# Fitting a minibinder to an acidic helix of a DUF465 protein

A helical surface that mixes leucines, valine and alanines with exposed charges poses a double problem. A binder must cover shallow nonpolar patches without crowding them, while keeping the neighboring carboxylates paired or in water. The target here, a DUF465 domain-containing protein from Alphaproteobacteria, presented such a surface to a 90-residue minibinder.

Target sequence: MDDSNSNEPLLPSKETLLAELVQLRARHAELEGALLDAQESGRPDLLEIARLKKLKLSVKDRIAWVEDALTPDIIA

Starting binder: QETEKEEIILIALRAIAKMARGFIRKMREIEREERRERRRRRRRRRRHHHHHHHGSKRERRLRMKKKMMREFKRGVAGIAQIVLIILSNS

Co-folded model of the target and the binder:
Amino acid sequence: MDDSNSNEPLLPSKETLLAELVQLRARHAELEGALLDAQESGRPDLLEIARLKKLKLSVKDRIAWVEDALTPDIIA
Amino acid sequence: QETEKEEIILIALRAIAKMARGFIRKMREIEREERRERRRRRRRRRRHHHHHHHGSKRERRLRMKKKMMREFKRGVAGIAQIVLIILSNS
Repeated sequence: MDDSNSNEPLLPSKETLLAELVQLRARHAELEGALLDAQESGRPDLLEIARLKKLKLSVKDRIAWVEDALTPDIIA
Repeated sequence: QETEKEEIILIALRAIAKMARGFIRKMREIEREERRERRRRRRRRRRHHHHHHHGSKRERRLRMKKKMMREFKRGVAGIAQIVLIILSNS
């Protein structure tokens, strides 16, 4: 049996999910700042603003998924 | 197991420190711009000129400061909550 290469981790651990959650929250804060800068610019770029909003939503969705994956520890 | 928890706490502290430095840097930039505007207004008063759009600019900056503070507090609180969970479970 070869295990020289793993395609992906089998299942994220609680610690891995918590580390990802920290990175996601920091990423969300970065996107909020970038969005503020783009919206307050003297030359707002509507395409860039839309792209940043989509990225922010994607990060928010990922945060929700990670929090759900952690929920059984909180409830059970 | 303890090493993994310590690693996550270090990652969280590093993220908070980065966010705090960015927040302070931006606040200082806004304050420098406010100082420059005050100097321009003083020069105009000496020459009996009227102000242009200062009220609108000041309101926009105050709004931006408030939004920045809110987002900073939210971000730090979210990360701090993760750290508290880890510490309470040790």

All structures and outcomes below come from a structural model: they are plausible predictions that no experiment has checked.

At the start, the binder's first helix ran along the target from Glu15 to Asp37, and its second came back from Glu40 to Leu18. Each step made three replacements in the baseline, the best design up to that point, and was compared with it. Replacements always refer to binder positions.

## Step 1

I11Y + K26R + K67R ranked far higher than the start and became the baseline. Binder Tyr11 kept isoleucine's contact with target Val22 and extended to Gln23. Arg26 preserved the salt bridge to target Asp37 while also lying against Gly33 and Leu36. Arg67, replacing a lysine that had only grazed the target, paired with its Glu32, though near the like-charged Lys56. Arginine's long reach and broad charged tip may suit this acidic stretch, but the three replacements shared the gain.

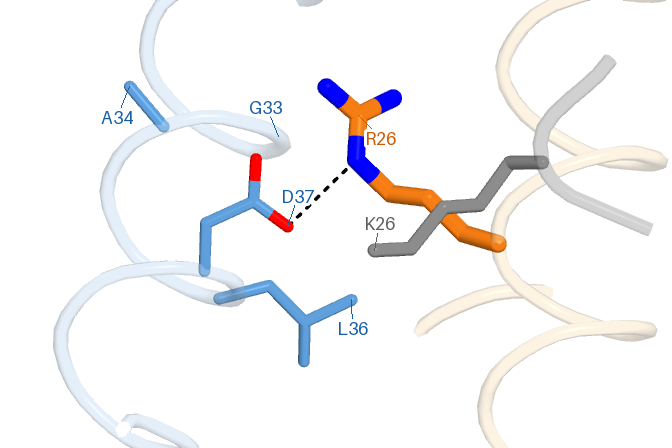
K26R beside target Gly33, Ala34, Leu36 and Asp37, with the old side chain gray, the new one orange and target residues blue. Here and below, any dashes link polar atoms that lie close in one sampled model; a bond that most other predictions lack is treated as absent in the text.

## Step 2

With K5I + A15E + R61Y, computed binding went down, and the baseline stood. Binder Lys5 had rested on target Glu15, a contact that isoleucine lost. The binder's new Glu15 pressed on target Ala26, which alanine had only brushed, plausibly an awkward place for a charge. Position 61 made no lasting contact with either side chain.

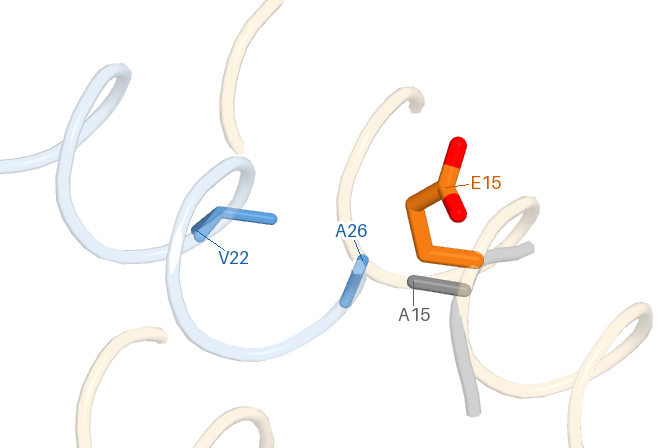
A15E with target Val22 and Ala26.

## Step 3

E4R + I8A + E71D scored far below the baseline and was dropped. The model could not place this variant reliably, so only the old contacts offer clues. Binder Glu4 had faced target Glu15, making arginine look attractive on charge alone. However, alanine removed most of the side chain that had covered target Glu15 and Ala19, and aspartate kept a negative charge at the position facing target Glu32.

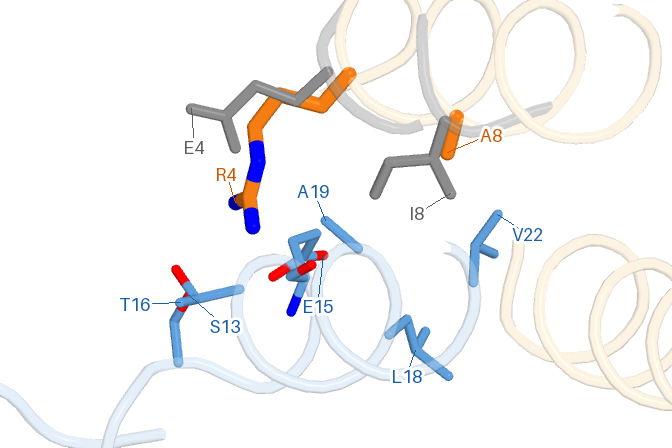
I8A and E4R, overlaid on the baseline pose, near target Glu15, Leu18, Ala19 and Val22.

## Step 4

A15F + M19V + I86E also ranked far lower and was discarded, with no dependable binding mode. Phenylalanine needed much more room beside target Ala26, valine shortened the side chain that had reached target Ala29, and glutamate brought a charge near target Leu18. Any of these could have unsettled the interface.

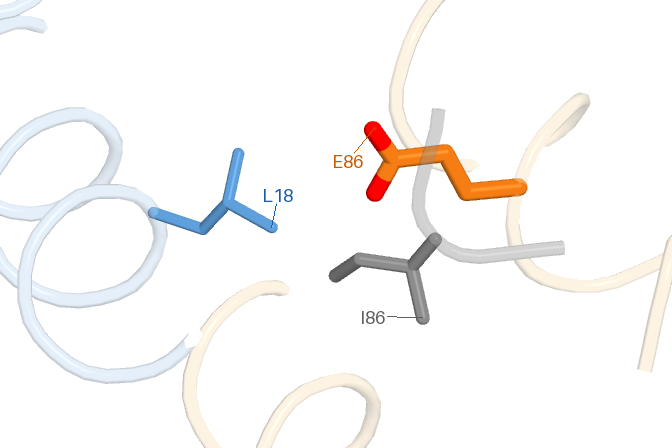
I86E, overlaid on the baseline pose, next to target Leu18.

## Step 5

I8V + M64R + G78E lowered computed binding, leaving the baseline unchanged. Binder Glu78 formed a salt bridge with target Arg25, which glycine had hardly touched, and Val8 lay on target Leu18 and Ala19 instead of Glu15 and Ala19. But Arg64 retained only target Glu40, giving up methionine's hold on Leu36, and binder Tyr11 shifted from target Val22 and Gln23 to Ala19. The lost packing may have outweighed the new charge pair.

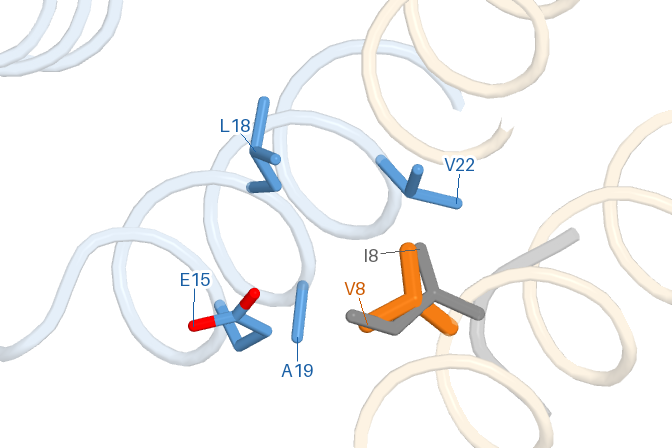
I8V among target Glu15, Leu18, Ala19 and Val22.

## Step 6

Y11L + E71I + G78E scored above the baseline and replaced it. Binder Leu11 spanned target Ala19, Val22 and Gln23. Ile71 removed the like-charge pairing with target Glu32 and packed against both that residue and Ala29, a natural partner for a nonpolar side chain. Glu78 again paired with target Arg25. G78E had now appeared in both a loss and a gain, so its own contribution remained uncertain.

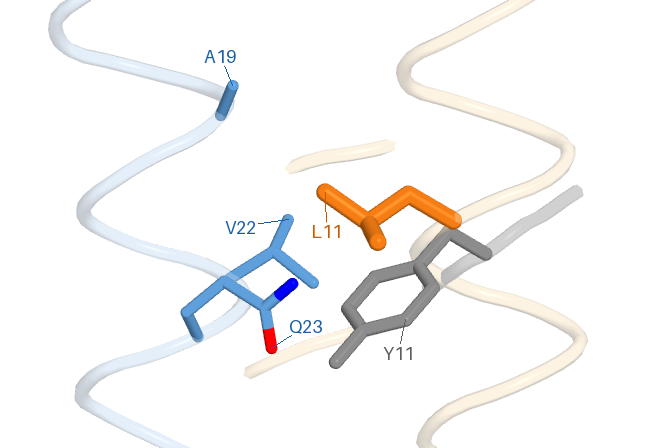
Y11L against target Ala19, Val22 and Gln23.

## Step 7

For M19F + I82M + N89E, computed binding fell sharply, and the variant was set aside without a reliable pose. Binder Met19 had lain against target Ala26, where a rigid ring might fit poorly. Ile82 had nestled among target Leu18, Leu21 and Val22, and methionine offered a longer, more flexible shape. Asn89, in a loop, had only skimmed target Lys14.

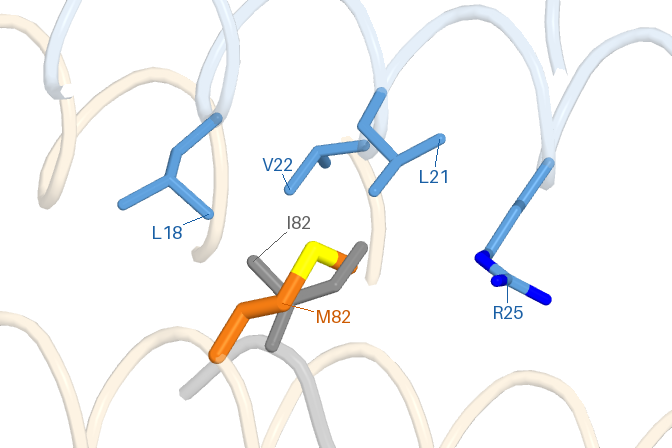
I82M with target Leu18, Leu21, Val22 and Arg25.

## Step 8

R63P + I71E + I79P ranked far below the baseline and was not kept. No trustworthy complex emerged. Proline lacks the backbone NH needed for helical hydrogen bonding, so two in the second helix probably distorted it. They also replaced binder Arg63, which had paired with target Glu40, and Ile79, which had covered target Arg25 and Ala26. Glu71 restored the acid at the position facing target Glu32.

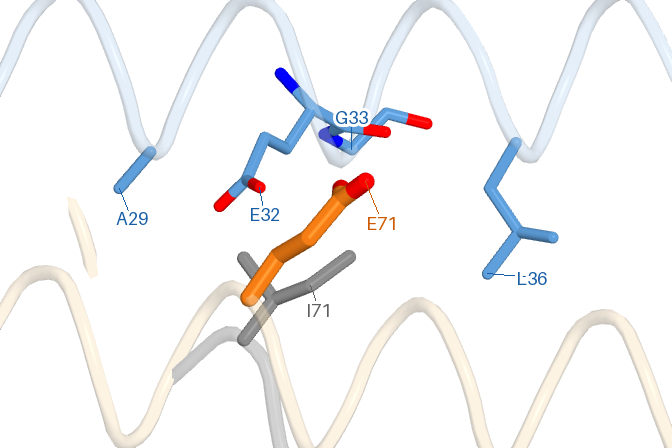
I71E, overlaid on the baseline pose, near target Ala29, Glu32, Gly33 and Leu36.

## Step 9

A12M + I71R + I85V sent computed binding far down, and the baseline held. The variant's placement was too uncertain to interpret. Binder Ala12 had sat directly against target Val22, perhaps leaving no space for methionine. Arginine at 71 could in principle pair with target Glu32, but it displaced the isoleucine covering Ala29. Binder Ile85 had only brushed target Leu18.

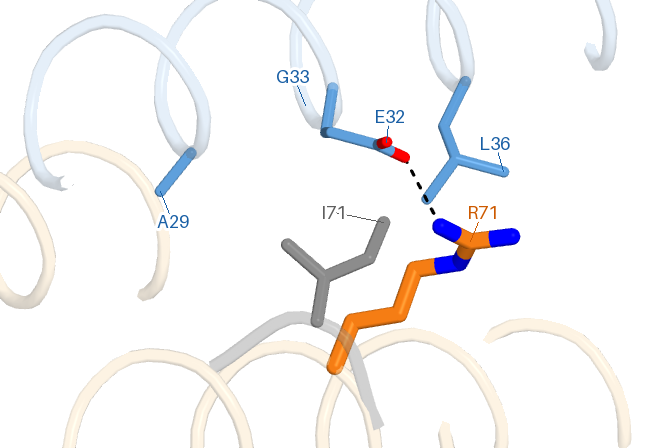
I71R with target Ala29, Glu32, Gly33 and Leu36.

## Step 10

E4N + M68N + I82N ranked about level with the baseline, which was retained. Binder Asn4 stayed against target Glu15 without repelling it, and Asn68 kept the contact with target Leu36. Asn82 held target Leu21 but lost Leu18 and Val22, while binder Leu11 and Ala12 also left Val22. The contacts do not readily explain why so much lost packing cost so little, though relief of the repulsion may have compensated.

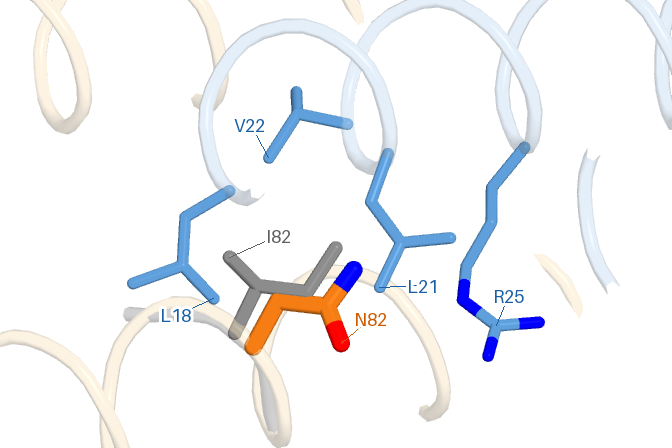
I82N beside target Leu18, Leu21, Val22 and Arg25.

## Step 11

I8A + M19F + I82S scored far lower and was rejected. Binder Ala8 kept only target Ala19, losing Glu15 and Leu18, and Phe19 lay on target Ala29 instead of Ala26. Ser82 traded its nonpolar contacts for a hydrogen bond to target Arg25. Binder Leu11 lost its packing too. Since Asn82 had been tolerated, the likelier explanation was that both helices loosened their grip on the same patch.

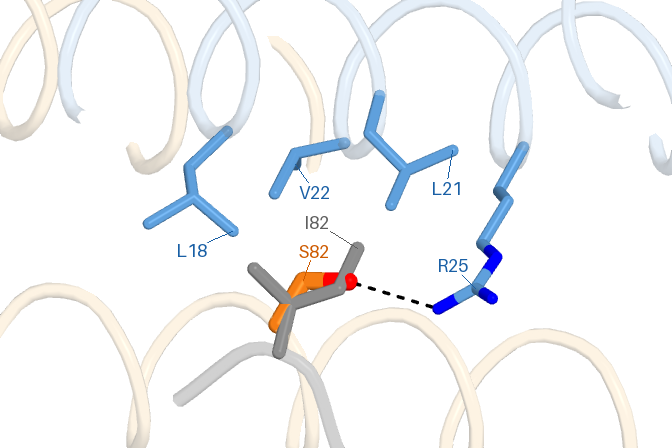
I82S with target Leu18, Leu21, Val22 and Arg25.

## Step 12

Computed binding dropped steeply with I8Y + A15F + I79M, which was not carried forward and yielded no credible pose. Aromatic rings replaced binder Ile8, which had lain over target Leu18 and Ala19, and Ala15, close to target Val22 and Ala26. Methionine lengthened the side chain facing target Arg25 and Ala26. Together they may have held the helices too far from the target.

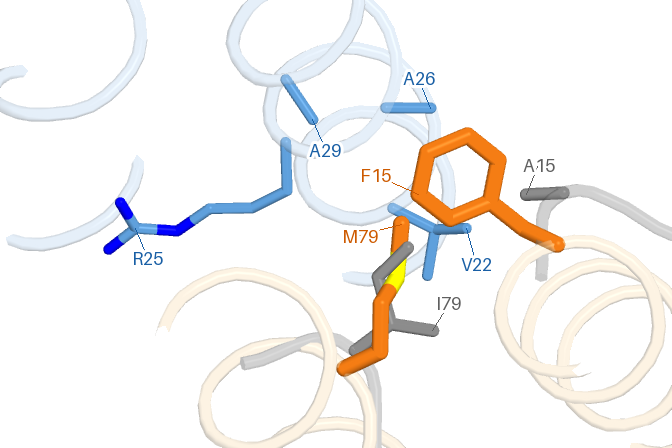
I79M and A15F near target Val22, Arg25, Ala26 and Ala29.

## Step 13

R26V + I71L + E78L ranked far lower, so the baseline stayed. The model found no convincing placement. Nonpolar side chains could not sustain the salt bridges from binder Arg26 to target Asp37 or from binder Glu78 to target Arg25. That seems a likelier cause than the conservative change at 71, although leucine's different branching could also have mattered.

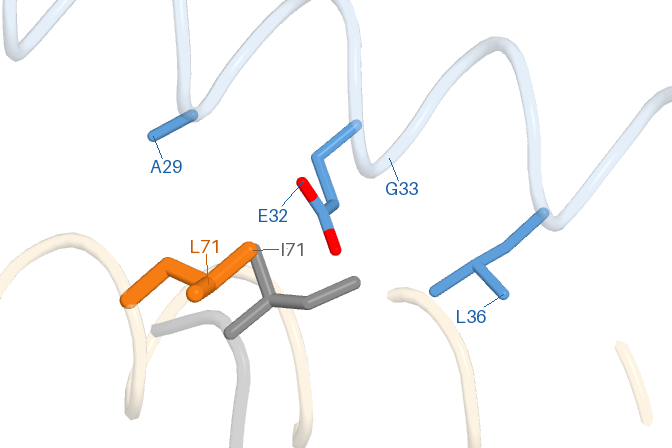
I71L among target Ala29, Glu32, Gly33 and Leu36.

## Step 14

I8V + M68Q + N89S raised computed binding and became the baseline. Binder Val8 covered target Glu15, Leu18 and Ala19, as isoleucine had. Gln68 kept methionine's packing on target Leu36 and added hydrogen bonds to Asp37 and the backbone of Gly33. Ser89 remained marginal beside target Lys14. Glutamine offers the clearest explanation, combining similar reach with a polar tip, but it was never tested alone.

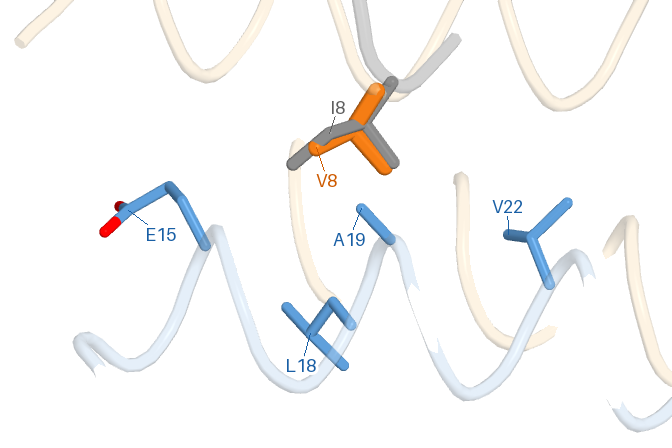
I8V with target Glu15, Leu18, Ala19 and Val22.

## Step 15

L11W + R26L + M64Y scored far below this baseline and was abandoned, its pose unresolved. Binder Arg26 had been bridging target Glu30 and Asp37, which leucine could not do. Large rings also replaced binder Leu11, over target Val22, and Met64, on target Leu36 and Glu40. Tyrosine had been accommodated at 11, so an aromatic ring there was not necessarily the problem.

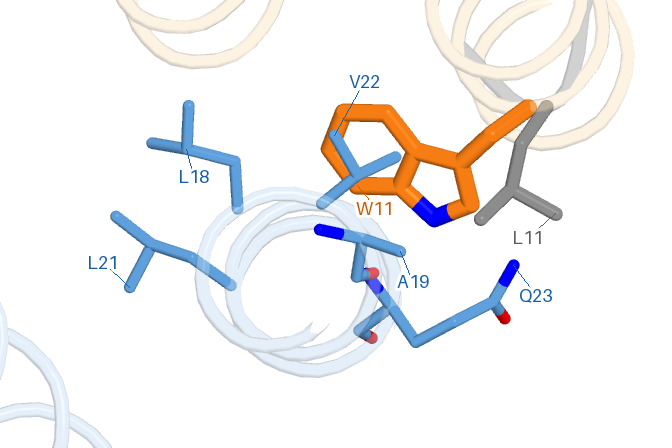
L11W, overlaid on the baseline pose, near target Ala19, Val22 and Gln23.

## Step 16

E4K + E59A + I79V left computed binding essentially unchanged, and the baseline remained. Binder Lys4 removed the repulsion with target Glu15 and lay against it without forming a salt bridge. Position 59 stayed out of steady contact. Val79 only grazed target Val22 and Arg25, whereas isoleucine had packed on Arg25 and Ala26. These effects were either small or offset one another.

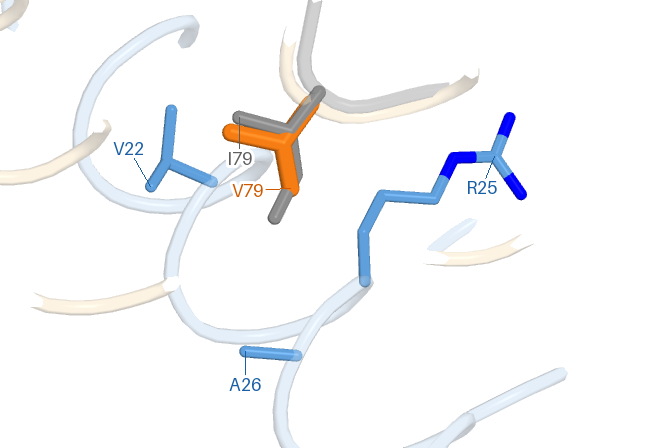
I79V near target Val22, Arg25 and Ala26.

## The resulting design

The best design came from step 14. It ranked far above the start, had a confidently predicted interface, and carried I8V + I11L + K26R + K67R + M68Q + E71I + G78E + N89S.

Final binder: QETEKEEVILLALRAIAKMARGFIRRMREIEREERRERRRRRRRRRRHHHHHHHGSKRERRLRMKKRQMRIFKRGVAEIAQIVLIILSSS

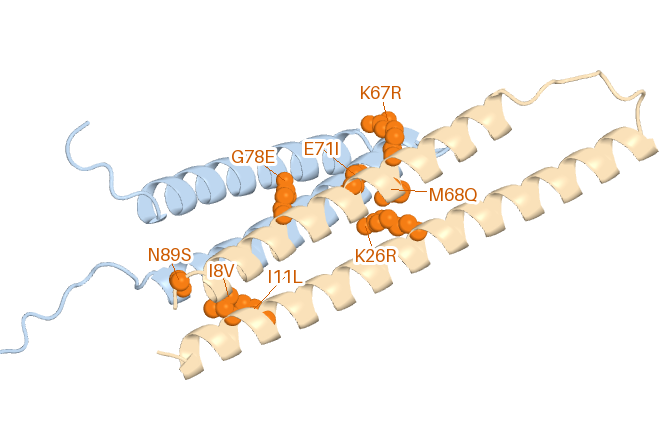
The final complex, with the target pale blue, the binder pale orange and side chains that differ from the start as orange spheres.

## What this target wants from a binder

Over the target's Leu18, Ala19, Leu21 and Val22, the predictions favored moderate aliphatic side chains: binder Val8 or Ile8, Leu11 and Ile82, with Ile85 and Ile86 alongside. Asparagine was tolerated at 82 in one combination. Toward the middle, they favored alanine at binder positions 12 and 15, Met19 and Ile79 against target Ala26, and Ile71 over target Ala29 and Glu32.

For the charged parts of the site, they favored side chains that both pack and make polar bonds. Binder Arg26 paired with target Glu30 and Asp37, Gln68 bonded to target Gly33 and Asp37, and Glu78 paired with target Arg25. Binder Met64 and Arg67 helped cover target Leu36.

The predictions disfavored combinations that put alanine at binder position 8, added bulk at 8, 12, 15 or 19, made 26 nonpolar, or introduced helical prolines. Because replacements always came in groups, these preferences are inferences about each position rather than isolated effects.